# Designing a nanobody against Pseudomonas HslU

The target was the Pseudomonas ATP-dependent hsl protease ATP-binding subunit HslU (ATP-binding protein LapA).

Target sequence, possibly a single domain: MSKIASPVSQARDSYELVGRRIQRLIAAPGVQKVQVVTVARNDDESPEAWQQVLQEIEDTSGVRMERLESGAVRIGWREYCEA

Starting nanobody, numbered sequentially along the chain: QVKLEESGGGSVQTGGSLRLTCAASGRTSSRKIMGWFRQAPGKEREFVSGINFRFGDTGYADSVKGRFTISRDNAKNTVDLQMNSLKPEDTAIYYCAASNGIIIMENEEFYNYWGQGTQVTVSS

Predicted complex (target, then binder):
């Protein structure tokens, strides 16, 4: 009998997958200069993990988040938010 | 309260190496972002490097990429910054900083806790 990861373990792995990917997108030099990035969930990412990461980012002081019609999310901070 | 204490600063010649350590103490309830900023005389404080305790992901300013390495010790709640191939331009006060967020941010306003700084001087 083969074993697969439990639903809890898979959910945590999905959360870290999403968080790491968004971290790398935000860290991009162009993004750091304009202080805004638009991100969308990848097909291989759990919708639940996606929403949890977005909620935790939105809870960060100084960050503004806008949901777009496509389902993508625009995350902005600092100079972007002050305009 | 979180208290951050830097150590390992000093003087070194161009091409030399230094290793900075930041120890965090006090109340911490979750995994955090920690990072290093620096401020040269007459300049604004700038991001150097950061590490995400949860994911282990790291970030570096372009000016130090390939020369500096950030690492962590979760058991001791410390981070180190290994600085190799040092240049006079790296001369600055280096500050440890910590954030309650889950993403490494380069803007200093996202960091809630700051150390007192340690001087790094790189001579010709």
């Amino acid at each position: 009998m083969s074993k697969i990861a439990s639903p809890v373990s898979q959910a945590r792995d999905s959360y870290e997958l999403v968080g790491r990917r968004i971290q790398r997108l935000i860290a991009a030099p162009g993004v750091q200069k304009v202080q805004v990035v638009t991100v969308a969930r990848n097909d291989d990412e759990s919708p639940e993990a996606w929403q949890q990461v977005l909620q935790e980012i939105e809870d960060t002081s100084g960050v503004r988040m806008e949901r777009l019609e496509s389902g993508a999310v625009r995350i902005g901070w600092r100079e972007y938010c002050e305009a | 309260q979180v208290k951050l204490e830097e150590s390992g600063g000093g003087s070194v010649q161009t091409g030399g190496s230094l290793r900075l350590t930041c120890a965090a103490s006090g109340r911490t309830s979750s995994r955090k972002i920690m990072g290093w900023f620096r401020q040269a005389p007459g300049k604004e404080r700038e991001f150097v490097s950061g590490i995400n305790f949860r994911f282990g992901d790291t970030g570096y300013a372009d000016s130090v990429k390939g020369r500096f390495t950030i690492s962590r010790d979760n058991a001791k709640n410390t981070v180190d910054l290994q600085m190799n191939s040092l240049k006079p331009e790296d001369t600055a006060i280096y500050y440890c900083a910590a954030s309650n967020g889950i993403i490494i941010m380069e803007n200093e306003e996202f960091y809630n806790y700051w150390g007192q700084g340690t001087q790094v001087t790189v001579s010709s």

Structures and outcomes here were computed rather than measured, each effect resting on a prediction model's assessment of the interface.

## Trial 1: Gly101 and Ile102

Serine in place of Gly101 and histidine in place of Ile102, both in the binder's CDR3, were predicted to diminish binding. Gly101 had only grazed target Thr60, while Ile102 lay against target Glu56 and Ile57. The variant could not be placed reliably, and either substitution could have been responsible.

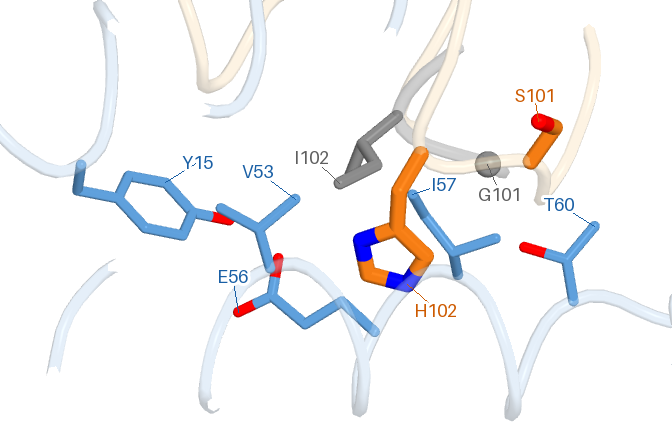
Histidine in place of Ile102 and serine in place of Gly101, with old side chains gray, new ones orange, and target residues including Glu56, Ile57 and Thr60 blue. Only one of the repeated predictions is pictured each time, with dashes for its possible hydrogen bonds; the text follows the consensus of the predictions, so the two can differ.

## Trial 2: Asp57 and Phe110

Leucines in place of Asp57 (CDR2) and Phe110 (CDR3) were predicted to be neutral together and were not kept. Leu57 gave up salt bridges to target Arg20 and Arg24, resting against Arg20 and Gln23. Leu110 retained target Gly62 and Trp77 but lost Thr60 and Val63, while binder Met105 gained target Ile26. Gains and losses may have cancelled.

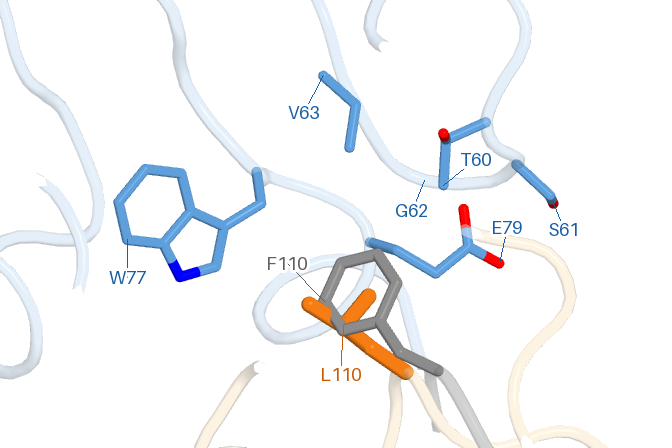
Leucine in place of Phe110, near target Thr60, Gly62, Val63 and Trp77.

## Trial 3: Glu106

With lysine in place of Glu106 in CDR3, predicted affinity fell. The glutamate had leaned on target Gln32. Charge reversal may be unwelcome on this arginine-rich surface, but there was no dependable model to confirm that.

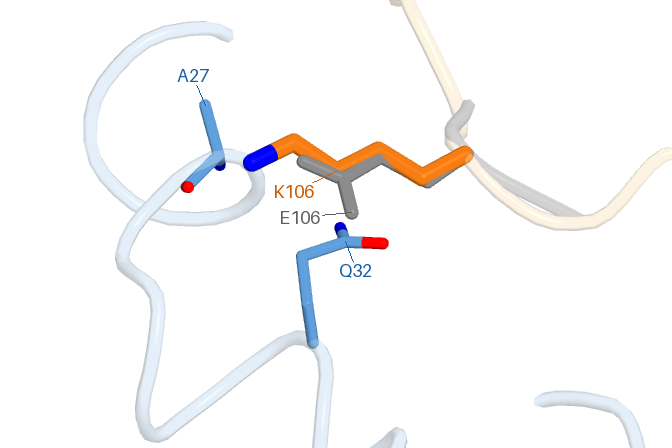
Lysine in place of Glu106, overlaid on the parent's pose, near target Ala27 and Gln32.

## Trial 4: Ile104

Leucine in place of Ile104 in CDR3 was predicted to be beneficial, and this variant became the parent. The backbone hydrogen bond to target Gln23 survived, but packing against that residue disappeared, as did the salt bridge from binder Asp57 to target Arg20. These contacts did not explain the gain.

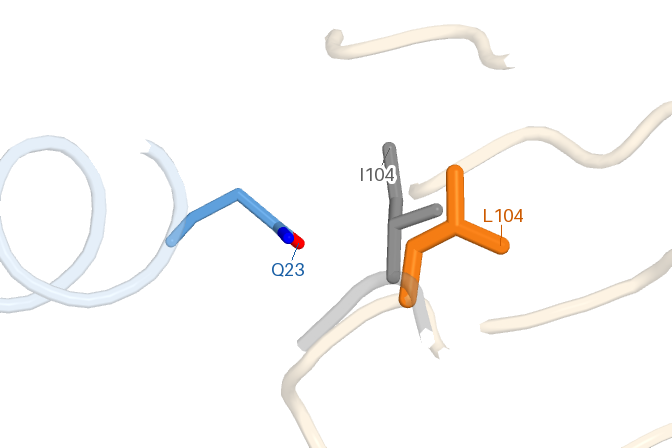
Leucine in place of Ile104, beside target Gln23.

## Trial 5: Phe55

Tryptophan in place of Phe55 in CDR2 was predicted to be harmful. Phenylalanine had covered Tyr15, Gly19 and Arg20 on a target helix, with a backbone hydrogen bond to Arg20. The variant's placement was uncertain; perhaps this parent could not accommodate the larger ring.

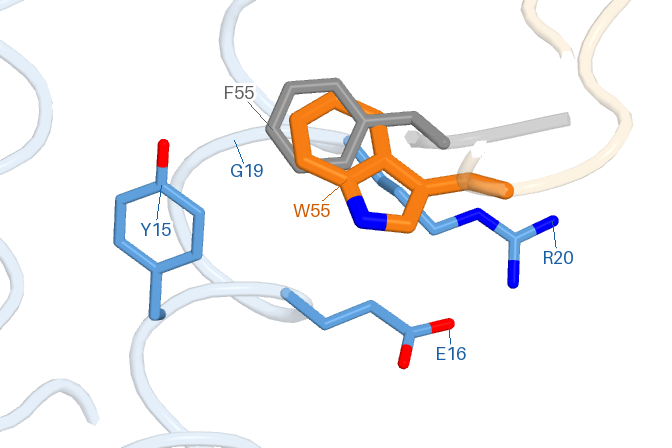
Tryptophan in place of Phe55, near target Tyr15, Glu16, Gly19 and Arg20.

## Trial 6: Phe55 and Ile103

With tryptophan in place of Phe55 and threonine in place of Ile103, predicted affinity fell sharply. No reliable complex emerged. Ile103, in CDR3, had nestled against target Gln23, Ile26 and Ile57. The drop exceeded that for tryptophan alone, suggesting that a smaller, polar residue suited this largely hydrophobic patch poorly.

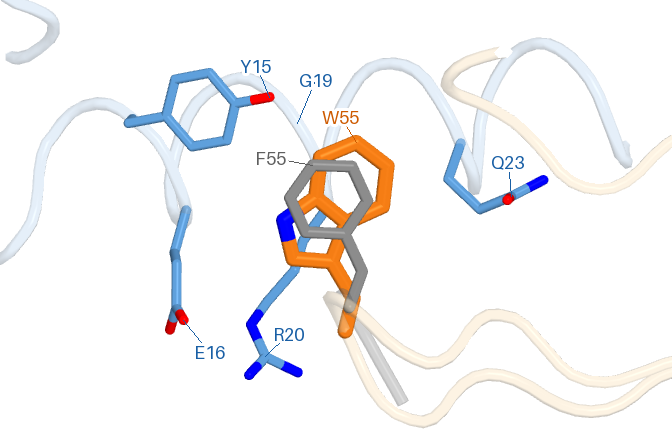
Tryptophan in place of Phe55, overlaid on the parent's pose, near target Tyr15, Gly19, Arg20 and Gln23.

## Trial 7: Asn52

Glutamine in place of Asn52 in CDR2 was predicted to be deleterious. Asparagine had hydrogen-bonded to target Gln23. An extra methylene may have pushed the amide out of position, though the variant's geometry remained unresolved.

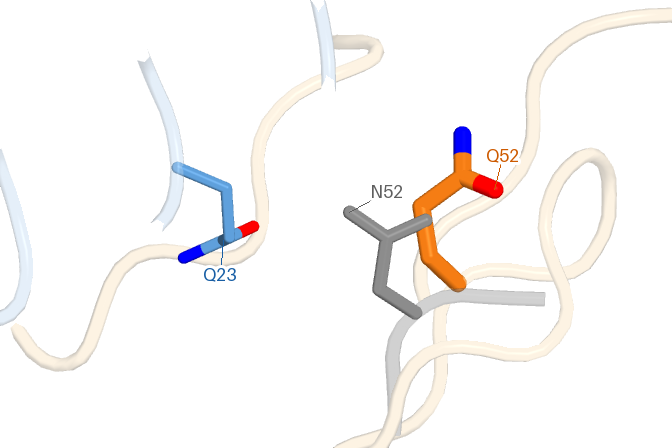
Glutamine in place of Asn52, beside target Gln23.

## Trial 8: Asp57

Tyrosine in place of Asp57 was predicted to boost binding greatly and was carried forward. In the parent, aspartate had rested against target Gln23; tyrosine held that contact and reached Ala27, one helical turn along. Its broad ring probably covered the helix better than a short carboxylate could.

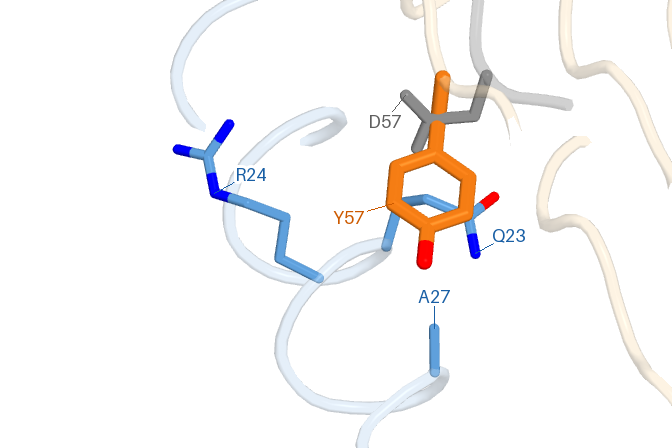
Tyrosine in place of Asp57, near target Gln23, Arg24 and Ala27.

## Trial 9: Phe110

With tryptophan in place of Phe110, the modelled interface deteriorated badly. Phenylalanine had fitted among the target's loop residues Thr60, Gly62, Val63 and Trp77, whereas tryptophan kept only Thr60 and Val63. The indole was probably too bulky to sit the same way.

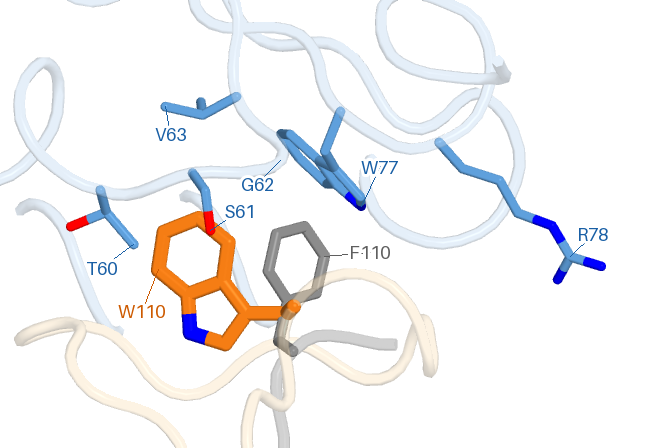
Tryptophan in place of Phe110, near target Thr60, Gly62, Val63 and Trp77.

## Trial 10: Phe55 and Glu106

Tryptophan in place of Phe55, together with proline in place of Glu106, was predicted to be helpful, and both entered the parent. Trp55 lost target Glu16 but kept Tyr15, Gly19 and Arg20, added a hydrogen bond to Tyr15, and reached Gln23, Val53 and Ile57. Pro106 still touched target Gln32. Meanwhile, binder Ile103 lost target Gln23, and binder Phe110 lost target Thr60 and Val63.

Tryptophan alone had been predicted to be harmful in trial 5, so its fit may have depended on proline stiffening CDR3, on the newly acquired Tyr57, or on both. Neither substitution could be credited separately.

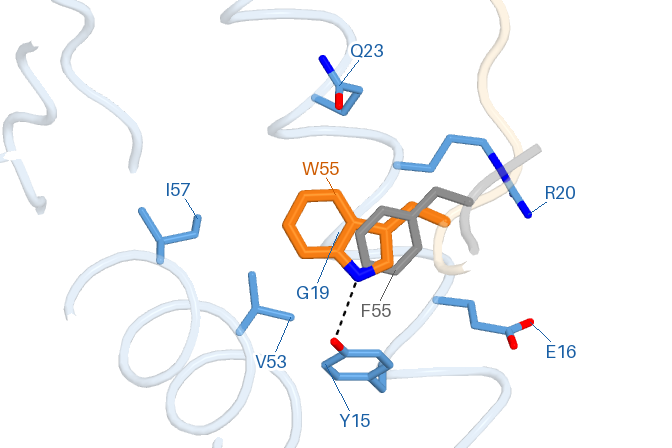
Tryptophan in place of Phe55, near target Tyr15, Arg20, Gln23, Val53 and Ile57.

## Trial 11: Leu104

Serine in place of Leu104 was predicted to be strongly deleterious. The backbone hydrogen bond to target Gln23 gave way to a hydrogen bond with Gln32. Although binder Ile103 gained target Val63, binder Tyr57 lost target Ala27, and binder Met105 lost target Ile26 and Trp77. Such scattered changes suggested that leucine had helped position the loop.

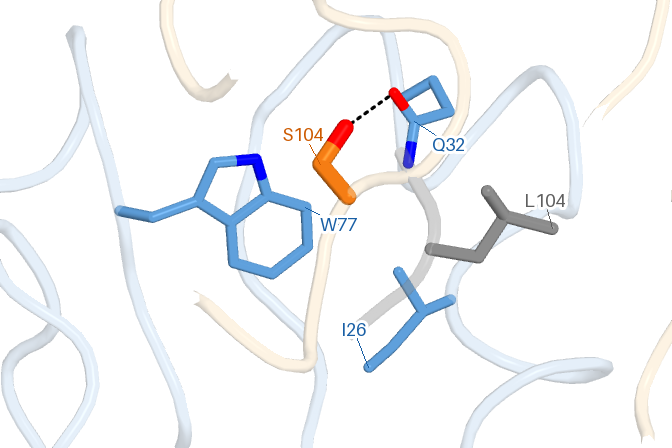
Serine in place of Leu104, with the parent overlaid on the new pose, near target Ile26, Gln32 and Trp77.

## Trial 12: Asn107

Histidine in place of Asn107 in CDR3 was predicted to diminish binding. It stayed against target Arg78 and added hydrogen bonds to Gln32 and Arg78, but binder Tyr57 lost target Arg24. The new bonds may not have repaid the cost of desolvation and lost packing.

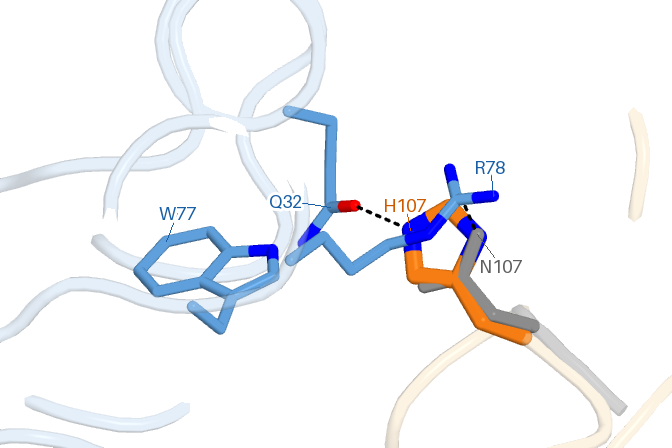
Histidine in place of Asn107, near target Gln32, Trp77 and Arg78.

## Trial 13: Leu104

With methionine in place of Leu104, predicted affinity fell steeply. Both made the same backbone hydrogen bond to target Gln23, so the contacts offered no explanation. Given the isoleucine and serine results, leucine's particular shape may have mattered within the binder.

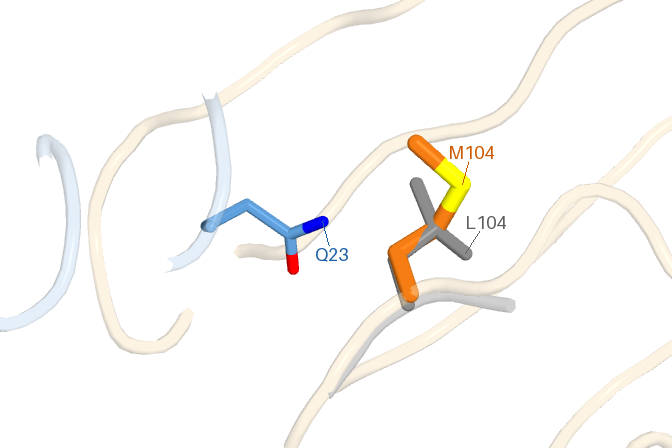
Methionine in place of Leu104, beside target Gln23.

## Trial 14: Gly56

Tryptophan in place of Gly56 in CDR2 was predicted to be harmless, but brought no gain and was not kept. The backbone hydrogen bond to target Arg20 persisted, and the ring added no contact, presumably because it faced away.

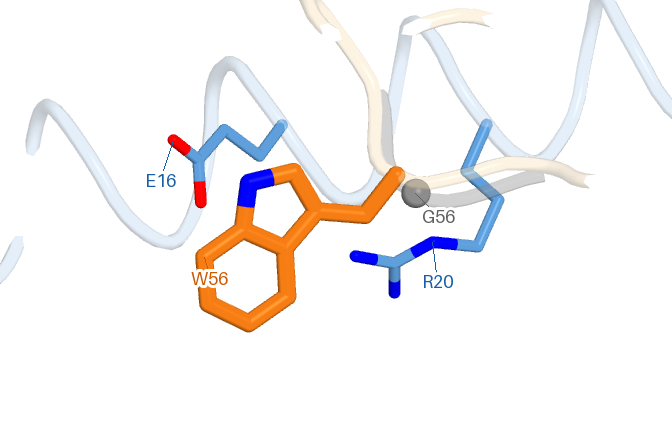
Tryptophan in place of Gly56, near target Glu16 and Arg20.

## Trial 15: Tyr57

With isoleucine in place of Tyr57, the modelled interface deteriorated. Tyrosine had spanned target Gln23, Arg24 and Ala27; isoleucine met Arg20 and Gln23 instead. Binder Asn52 also lost its hydrogen bond to target Gln23, and binder Trp55 its packing against target Arg20, suggesting that the tyrosine ring had helped seat CDR2.

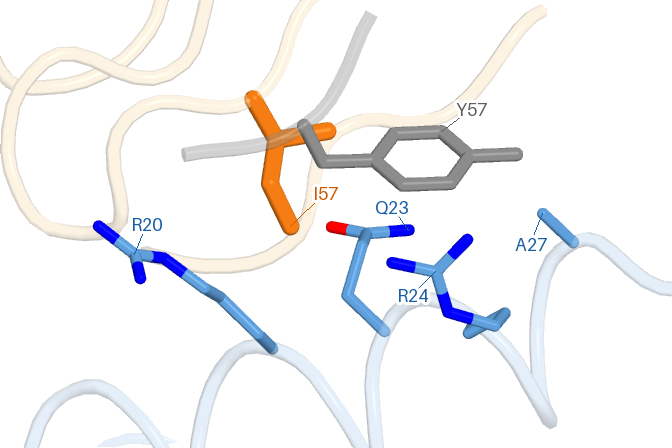
Isoleucine in place of Tyr57, near target Arg20, Gln23, Arg24 and Ala27.

## Trial 16: Asn52 and Tyr57

Valine in place of Asn52, combined with isoleucine in place of Tyr57, was predicted to be very harmful. No trustworthy arrangement emerged. Valine's side chain cannot hydrogen-bond to target Gln23, but isoleucine alone had already broken that bond, so the extra penalty may have reflected a poor fit for valine's branched shape.

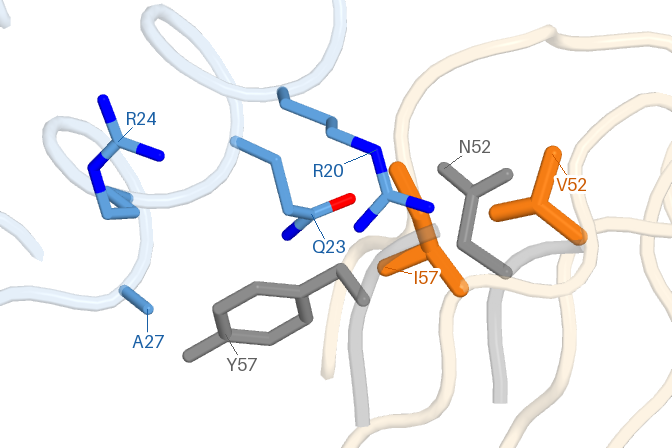
Isoleucine in place of Tyr57 and valine in place of Asn52, near target Arg20, Gln23, Arg24 and Ala27.

## Trial 17: Asn52

Tyrosine in place of Asn52 was predicted to diminish binding severely. Like glutamine and valine here, it left the binder without a convincing placement. The position facing target Gln23 seemed to need a compact polar side chain.

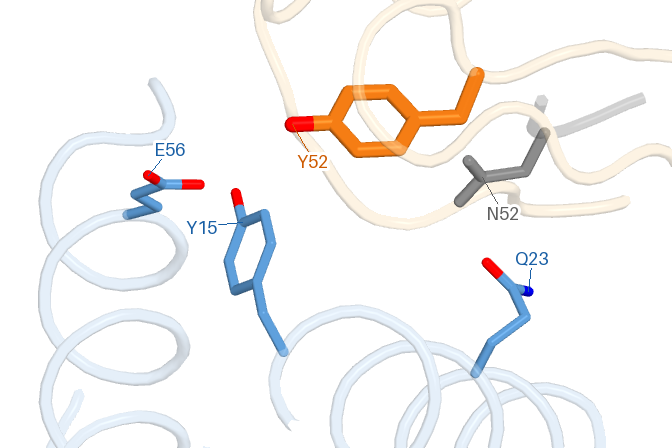
Tyrosine in place of Asn52, near target Tyr15, Gln23 and Glu56.

## The final design and what the target wants

The best design came from trial 10 and carried Trp55, Tyr57, Leu104 and Pro106. Its predicted affinity was far above that of the starting nanobody, and its interface was modelled with confidence.

Final sequence: QVKLEESGGGSVQTGGSLRLTCAASGRTSSRKIMGWFRQAPGKEREFVSGINFRWGYTGYADSVKGRFTISRDNAKNTVDLQMNSLKPEDTAIYYCAASNGIILMPNEEFYNYWGQGTQVTVSS

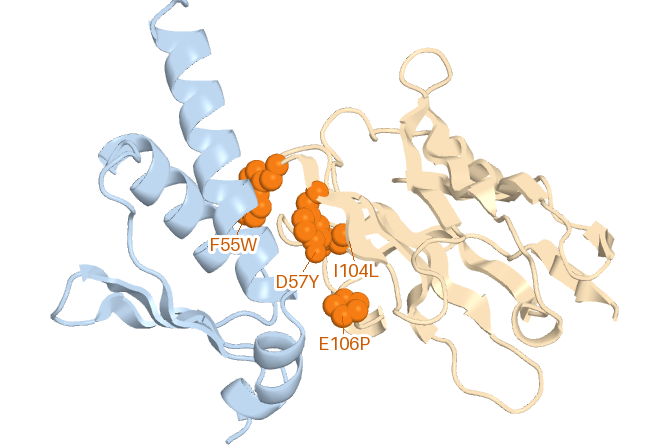
The whole final complex, with the target pale blue, the binder pale orange and side chains differing from the start as orange spheres.

In CDR2, the predictions favored aromatic rings along the target helix: tyrosine at 57 over target Gln23, Arg24 and Ala27, and tryptophan at 55 between target Tyr15 and Ile57. The tryptophan was favored only alongside binder Tyr57 and Pro106. They also favored keeping the short amide of binder Asn52, hydrogen-bonded to target Gln23.

In CDR3, they favored hydrophobic side chains of particular shapes: leucine at 104, Ile102 and Ile103 against target Ile57, and Phe110 beside target Gly62 and Trp77. Binder Arg54, Met105 and Glu109, the last salt-bridged to target Arg78, also made contacts but were never varied.

The predictions argued against larger or branched residues at binder position 52, threonine at 103, serine or methionine at 104, lysine at 106, histidine at 107 and tryptophan at 110. Extra hydrogen bonds alone did not guarantee a better modelled interface.